# Shaping a Nanobody Against an Asp23/Gls24 Family Protein

The target, an Asp23/Gls24 family envelope stress response protein from Chloroflexota: MYEESQGTITIATTVLNTIARLTTLSVPGVARMGNNGQLLQTNIGTNVKVIDNKVKADIFIVVRSDVNFYETGQRIQQEVTRSIKEIVGMDVQAINVYIQDVEYPLPEPSTSASE

The starting binder, a nanobody: EVQLVESGGGLVQPGGSLRLSCAASGRDSSVNIMAWFRQAPGQEREFVAGILPNNDETLYADSVRGRFTNSRDNSKNTLYLQMNSLRAEDTAVYYCAAMSILRFLLQNGDDAPAYWGQGTLVTVSS

In silico complex, binder last:
């Protein structure tokens, strides 16, 4: 009995960026992706590379003002790591979260008619 | 558990507009994306548009970008699909769906149940 070697599977970085971006956006407290200078829709707010078959991702976000910022960043790290392992089967070297800004609710219009 | 009921389908002329509604009821904490899919006769069901309820971020298939707008009314727990500049190739049964982002990204995974409505027929014909 012999065992035939399978070829290689290569995951495009755009796939990894899409997984990271959508997973990040699904985390409560994330208002939107931040700006990392990317032009591709799938790469907005994410920089992903593969080093020694492990994924390293930098994720840029804007958080809502009503959440704990550090805990939100930790949840992103956990969920993105899980998604990469479960969807593409790759190990994660690091998920770095950069909170670039805070989104505050807009003030409600005043309804006072007189003083 | 989530129940989804679509409405708003019908017959419309090419270039016309139609708005679909999806009323959602029930709860499932694993659901964090809602989406529209469509299936034309003899075709596989295909993704049309999605929205993430946490921040109302929207996703669109390339074939509908610029013509369709996905939106949500949080107070009524209702998902809308505004369809403009309709074409004959938009003719299909449109389905509302709710699922986890992990299931959505797996494309054919079994990690969490997807919830589907019964569908609403949109016909674009002169």
């Amino acid at each position: 009995m012999y065992e035939e070697s399978q070829g290689t599977i290569t995951i495009a970085t755009t796939v990894l960026n899409t997984i990271a971006r959508l997973t990040t956006l699904s985390v409560p407290g994330v208002a939107r992706m931040g700006n990392n200078g990317q032009l591709l829709q799938t790469n907005i707010g994410t920089n992903v590379k593969v080093i020694d078959n492990k994924v390293k991702a930098d994720i840029f976000i804007v958080v809502r003002s009503d959440v704990n910022f550090y805990e939100t960043g930790q949840r992103i790290q956990q969920e993105v790591t899980r998604s990469i392992k479960e969807i593409v089967g790759m190990d994660v070297q690091a998920i770095n979260v950069y909170i670039q800004d805070v989104e505050y609710p807009l003030p409600e219009p005043s309804t006072s008619a007189s003083e | 558990e989530v129940q989804l009921v679509e409405s708003g389908g019908g017959l419309v002329q090419p270039g016309g507009s139609l708005r679909l509604s999806c009323a959602a009821s029930g709860r499932d904490s694993s659901v964090n994306i809602m989406a529209w899919f469509r299936q034309a006769p003899g075709q596989e069901r295909e993704f049309v548009a999605g929205i993430l309820p946490n921040n109302d971020e929207t996703l669109y298939a390339d074939s509908v970008r610029g013509r369709f707008t996905n939106s949500r009314d949080n107070s009524k727990n209702t998902l809308y699909l505004q369809m403009n500049s309709l074409r004959a190739e938009d003719t299909a049964v449109y389905y509302c769906a709710a699922m986890s982002i992990l299931r959505f990204l797996l494309q054919n995974g079994d990690d969490a149940p997807a919830y589907w409505g019964q569908g609403t027929l949109v016909t674009v014909s002169s």

The site on the target comprises two helical stretches, Ile19 to Ser26 and Arg82 to Ile87, a loop from Val27 to Val30, and the strand residues Ala31 and Arg64. The binder meets it with its three variable loops, CDR1, CDR2 and CDR3. Numbering is sequential along each chain and follows no antibody scheme.

Every structure here is modeled, and every binding outcome is a prediction drawn from those models, with nothing measured. Each design mutates the best binder so far, the incumbent, and is compared with it.

## N32T/T58P/G109P

What's the predicted binding outcome of N32T/T58P/G109P? A large reduction. Binder Asn32 rests on target Ser26, while Thr58 and Gly109 in the binder make no lasting contact. The mutant cannot be placed reliably on the target. Prolines restrict the backbone and may distort the loops, but no single mutation can be blamed.

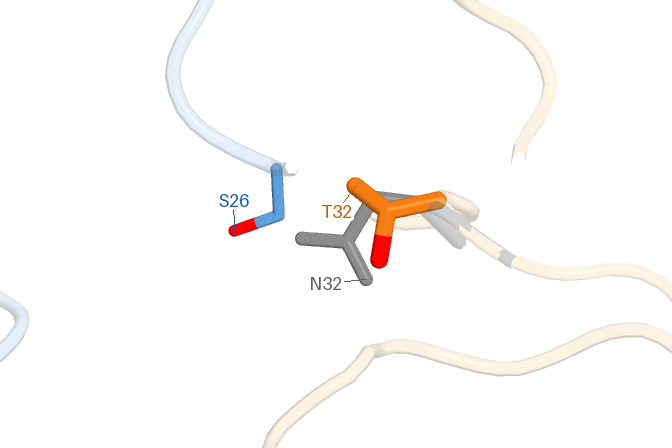
N32T beside target Ser26, with the old side chain gray, the new one orange and the target blue. Here and below, any dashes link polar atoms that lie close in one sampled model; the text goes by what most predictions agree on, which may be fewer bonds.

## L52I

Could L52I give the binder a tighter hold on the target? Yes, a tighter hold is predicted. In CDR2, Leu52 touches target Leu25 and Ser26, whereas isoleucine keeps only Leu25. That hardly explains the gain, though the differently branched hydrocarbon may fit better. This design becomes the incumbent.

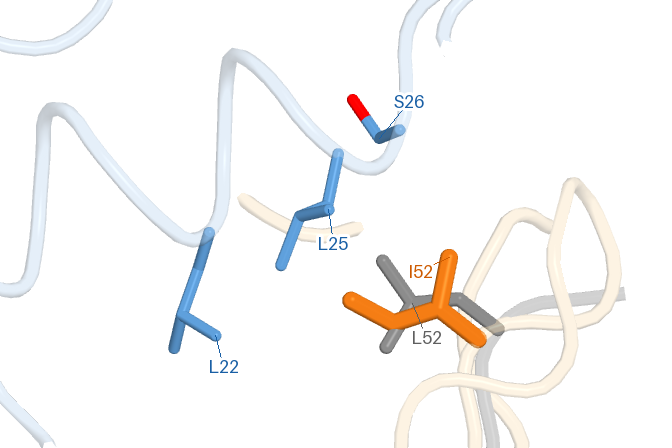
L52I near target Leu22, Leu25 and Ser26.

## I101V/L105I

What is the expected affinity change for I101V/L105I? A decrease, so the incumbent stays. In CDR3, Val101 keeps isoleucine's partners, target Leu22 and Ser26. Binder position 105 retains target Ile19 and Ile87 and adds Leu22. With no partner lost, the cost may lie in how snugly these side chains fit.

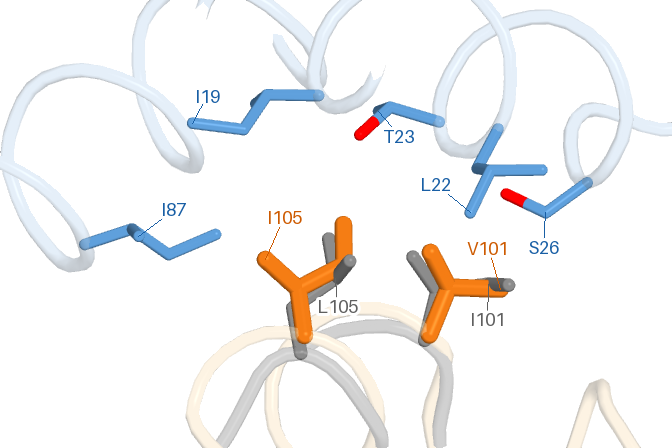
I101V/L105I among target Ile19, Leu22, Thr23, Ser26 and Ile87.

## F104L

True or false: F104L would boost the binder's affinity. False; predicted affinity falls sharply. Phe104 in CDR3 only grazes target Leu22, and leucine makes no consistent contact. So small a loss explains little; perhaps the aromatic ring supports the shape of its own loop.

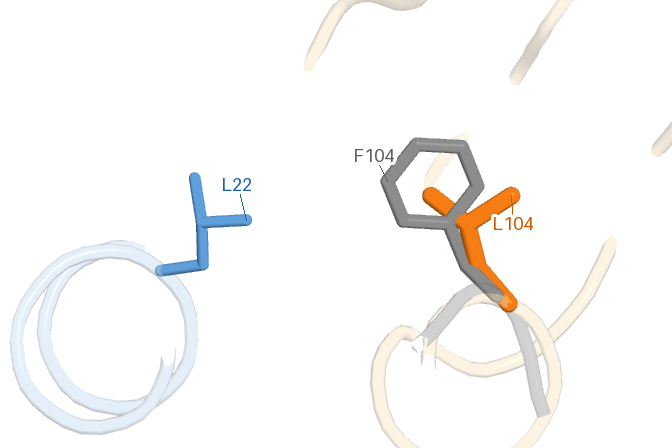
F104L near target Leu22.

## N55W/L102D/Q107I

What does N55W/L102D/Q107I do to modeled binding? It weakens it greatly. Binder Asn55 hydrogen-bonds to the backbone of target Leu25 and Val30 and touches Ala31. Binder Leu102 lies against target Glu86 and Ile87, while Gln107 in CDR3 has no regular partner. The mutant has no dependable placement. Tryptophan may disrupt the hydrogen bonds, and aspartate may repel target Glu86.

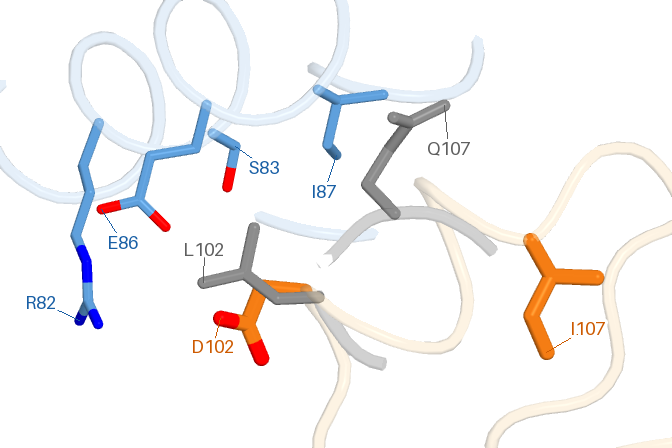
L102D/Q107I laid onto the incumbent's pose, near target Arg82, Ser83, Glu86 and Ile87.

## F104M/G109L/D110T

Could F104M/G109L/D110T tighten the hold? No, the computed hold is much looser. The three original CDR3 residues only brush target Leu22, Glu86 and Arg82, respectively, and how the mutant sits is uncertain. Such light contacts suggest that the damage may be to loop conformation.

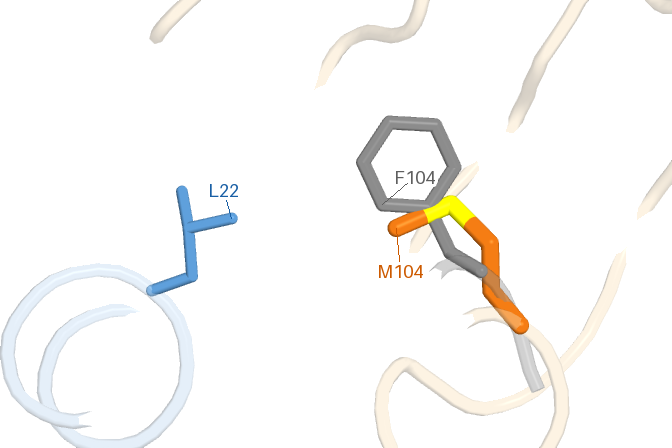
F104M near target Leu22.

## N32Q/I52L/Q107G

What affinity change should we expect from N32Q/I52L/Q107G? A steep decrease. The design lengthens binder residue 32 beside target Ser26, reverses the favorable mutation against target Leu25, and removes a CDR3 side chain with no stable contact. No trustworthy arrangement emerges, so we cannot apportion the loss.

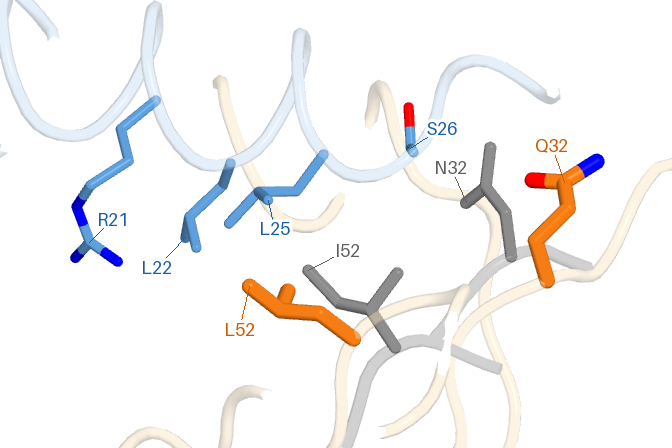
N32Q/I52L laid onto the incumbent's pose, near target Arg21, Leu22, Leu25 and Ser26.

## N32T/E57Y

True or false: N32T/E57Y would raise affinity. True, predicted affinity goes up, and both mutations join the incumbent. In CDR2, Glu57 lies against target Leu25, while tyrosine covers both Leu25 and Leu22. In CDR1, threonine touches target Ser26 more lightly than asparagine does. An aromatic ring plausibly suits two leucines better than a carboxylate, although neither mutation is tested alone.

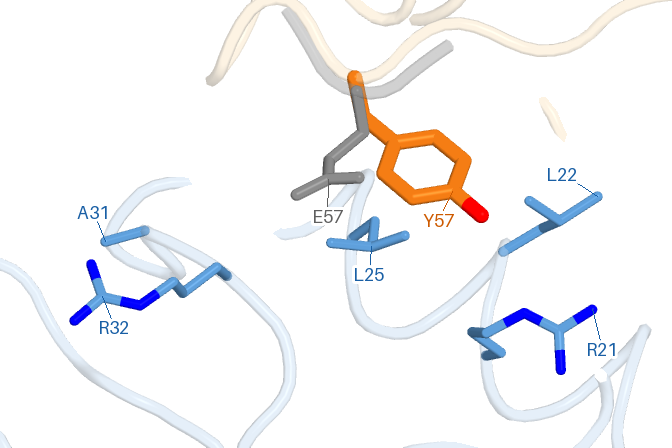
E57Y near target Arg21, Leu22, Leu25, Ala31 and Arg32.

## N54D/I101V

What's the predicted outcome of N54D/I101V? A reduction in binding. In the incumbent, Asn54 hydrogen-bonds to target Arg64 and the backbone of Leu25, Val27 and Val30. Aspartate trades these for a salt bridge with target Arg64 and a backbone bond to Gly29. Its side chain cannot donate hydrogen bonds as an amide does, which may matter here.

Binder Val101 still meets target Leu22 and Ser26; nearby, binder Leu105 gains target Leu22 and binder Leu102 loses target Glu86. Since I101V has now appeared in two losing designs, valine is also a suspect.

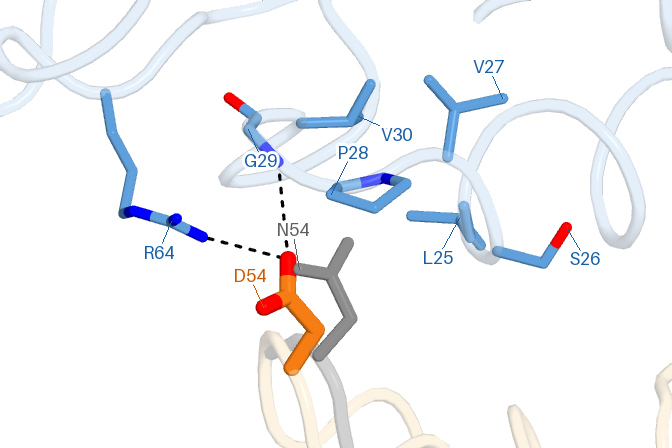
N54D beside target Leu25 through Val30 and Arg64.

## L102N

Could L102N strengthen the binder's grip? No, the predicted grip is far weaker. Binder Leu102 sits against target Glu86 and Ile87, and with asparagine the complex cannot be modeled convincingly. This mutation stands alone, so we can infer that this patch of helix prefers a nonpolar partner.

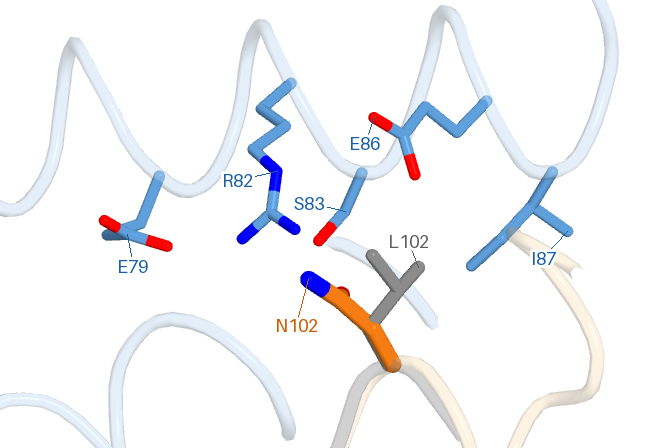
L102N laid onto the incumbent's pose, near target Glu79, Arg82, Ser83, Glu86 and Ile87.

## Q107G/D110G/P113S

What is the expected affinity change for Q107G/D110G/P113S? An increase, and all three mutations carry forward. Binder Asp110 gives up a salt bridge with target Arg82, and its replacement has no persistent contact. Neither do CDR3 positions 107 and 113, before or after. The contacts do not explain the gain; a more flexible loop might settle better against the target.

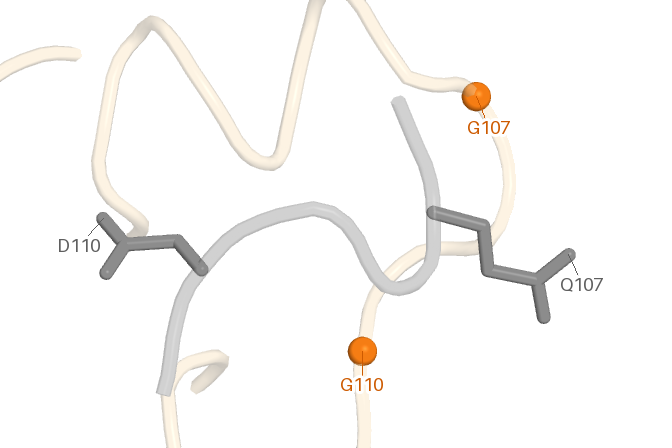
Q107G/D110G with the old binder laid onto the new pose and no target residue close enough to draw.

## I52T

True or false: I52T would improve affinity. False; modeled affinity goes down. Binder Ile52 presses against target Leu25, which the smaller, more polar threonine only skims. Binder Asn54 also loses its bonds to the backbone of target Leu25, Val27 and Val30, gaining one to Ser26, while binder Asn55 picks up packing with target Leu25. Isoleucine may therefore help position its neighbors.

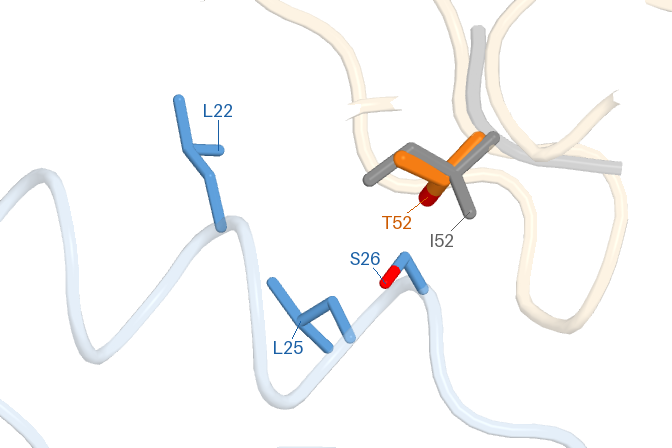
I52T near target Leu22, Leu25 and Ser26.

## N54Y/I101F/L102Y

How does binding fare with N54Y/I101F/L102Y? It is predicted to drop substantially. Binder Tyr54 leans on target Pro28 in place of asparagine's hydrogen bonds. Binder Phe101 adds target Thr23 to Leu22 and Ser26, and binder Ile52 now reaches that serine too. Binder Tyr102 keeps target Glu86 but exchanges Ser83 and Ile87 for Arg82. The lost hydrogen bonds and nonpolar packing are plausible causes, but cannot be separated.

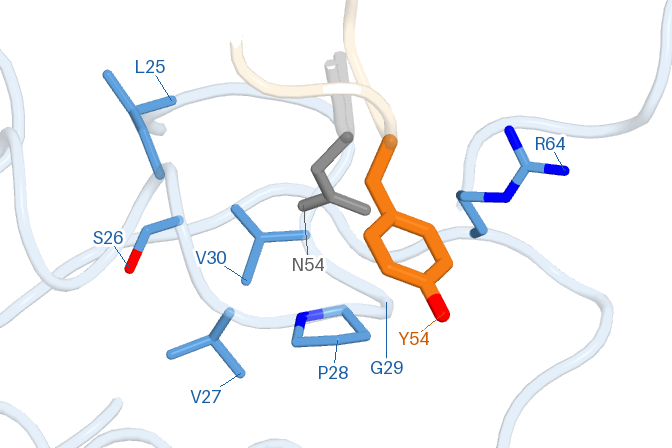
N54Y beside target Leu25 through Val30 and Arg64.

## I52E/L59I

Could I52E/L59I give a firmer hold? No, a far looser one is expected. Binder Ile52 rests on target Leu25, and binder Leu59 just reaches target Leu22. The mutant yields no reliable complex. Placing a charge against leucine is probably costly, though L59I may contribute.

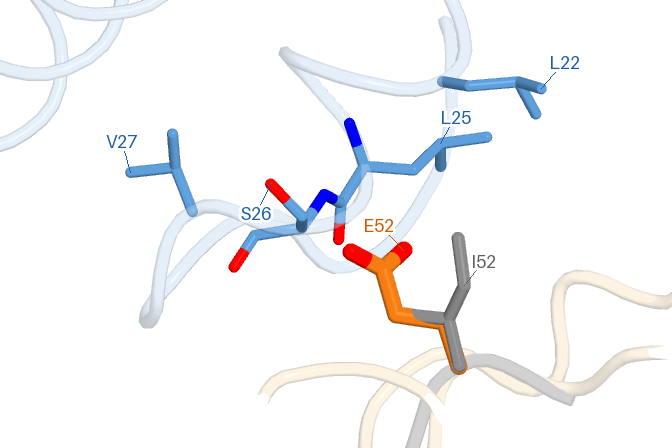
I52E laid onto the incumbent's pose, near target Leu22, Leu25, Ser26 and Val27.

## L105M

What affinity change is expected for L105M? None to speak of, so the incumbent keeps Leu105. Methionine preserves this CDR3 position's contacts with target Ile19 and Ile87 and adds Leu22. A flexible nonpolar side chain of similar size seems to do the same job.

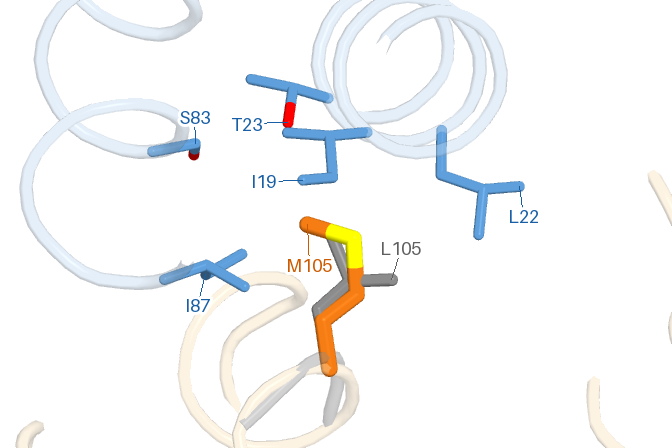
L105M among target Ile19, Leu22, Thr23, Ser83 and Ile87.

## The final design

The best design carries N32T/L52I/E57Y/Q107G/D110G/P113S and is predicted to bind far better than the start, with a confidently modeled interface.

Its sequence: EVQLVESGGGLVQPGGSLRLSCAASGRDSSVTIMAWFRQAPGQEREFVAGIIPNNDYTLYADSVRGRFTNSRDNSKNTLYLQMNSLRAEDTAVYYCAAMSILRFLLGNGGDASAYWGQGTLVTVSS

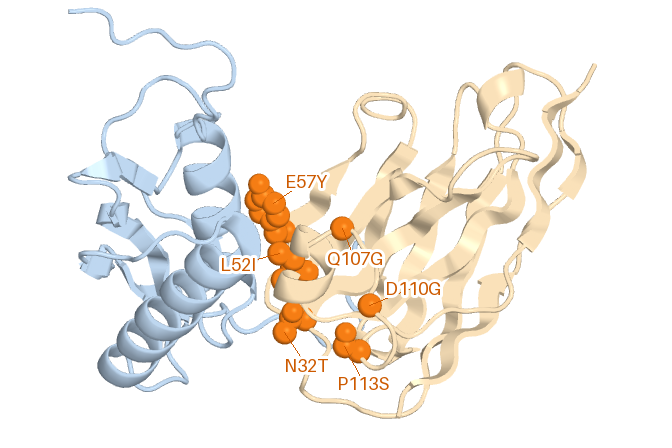
The final complex, with the target pale blue, the binder pale orange and side chains that differ from the start as orange spheres.

## What does this target want from a binder?

In CDR2, the predictions favor nonpolar packing beside small hydrogen-bonding groups. Binder Ile52 meets target Leu25, and binder Tyr57 spans target Leu22 and Leu25. The amides of binder Asn54 and Asn55 engage the target backbone between Leu25 and Val30, with the former also reaching target Arg64.

In CDR3, they favor medium-sized nonpolar side chains: Ile101 against target Leu22 and Ser26, and binder Leu102, Leu105 and Leu106 around target Ile87. Methionine serves about equally well at 105. Binder Phe104 is worth keeping despite its faint contact, and Gly107, Gly110 and Ser113 in the same loop are favored as a set.

The predictions argue against polar or charged residues at binder positions 52 and 102. Designs that replace either interface asparagine in CDR2 or add loop prolines also fare poorly, though always alongside other mutations. An extra contact or salt bridge is no guarantee of better predicted binding.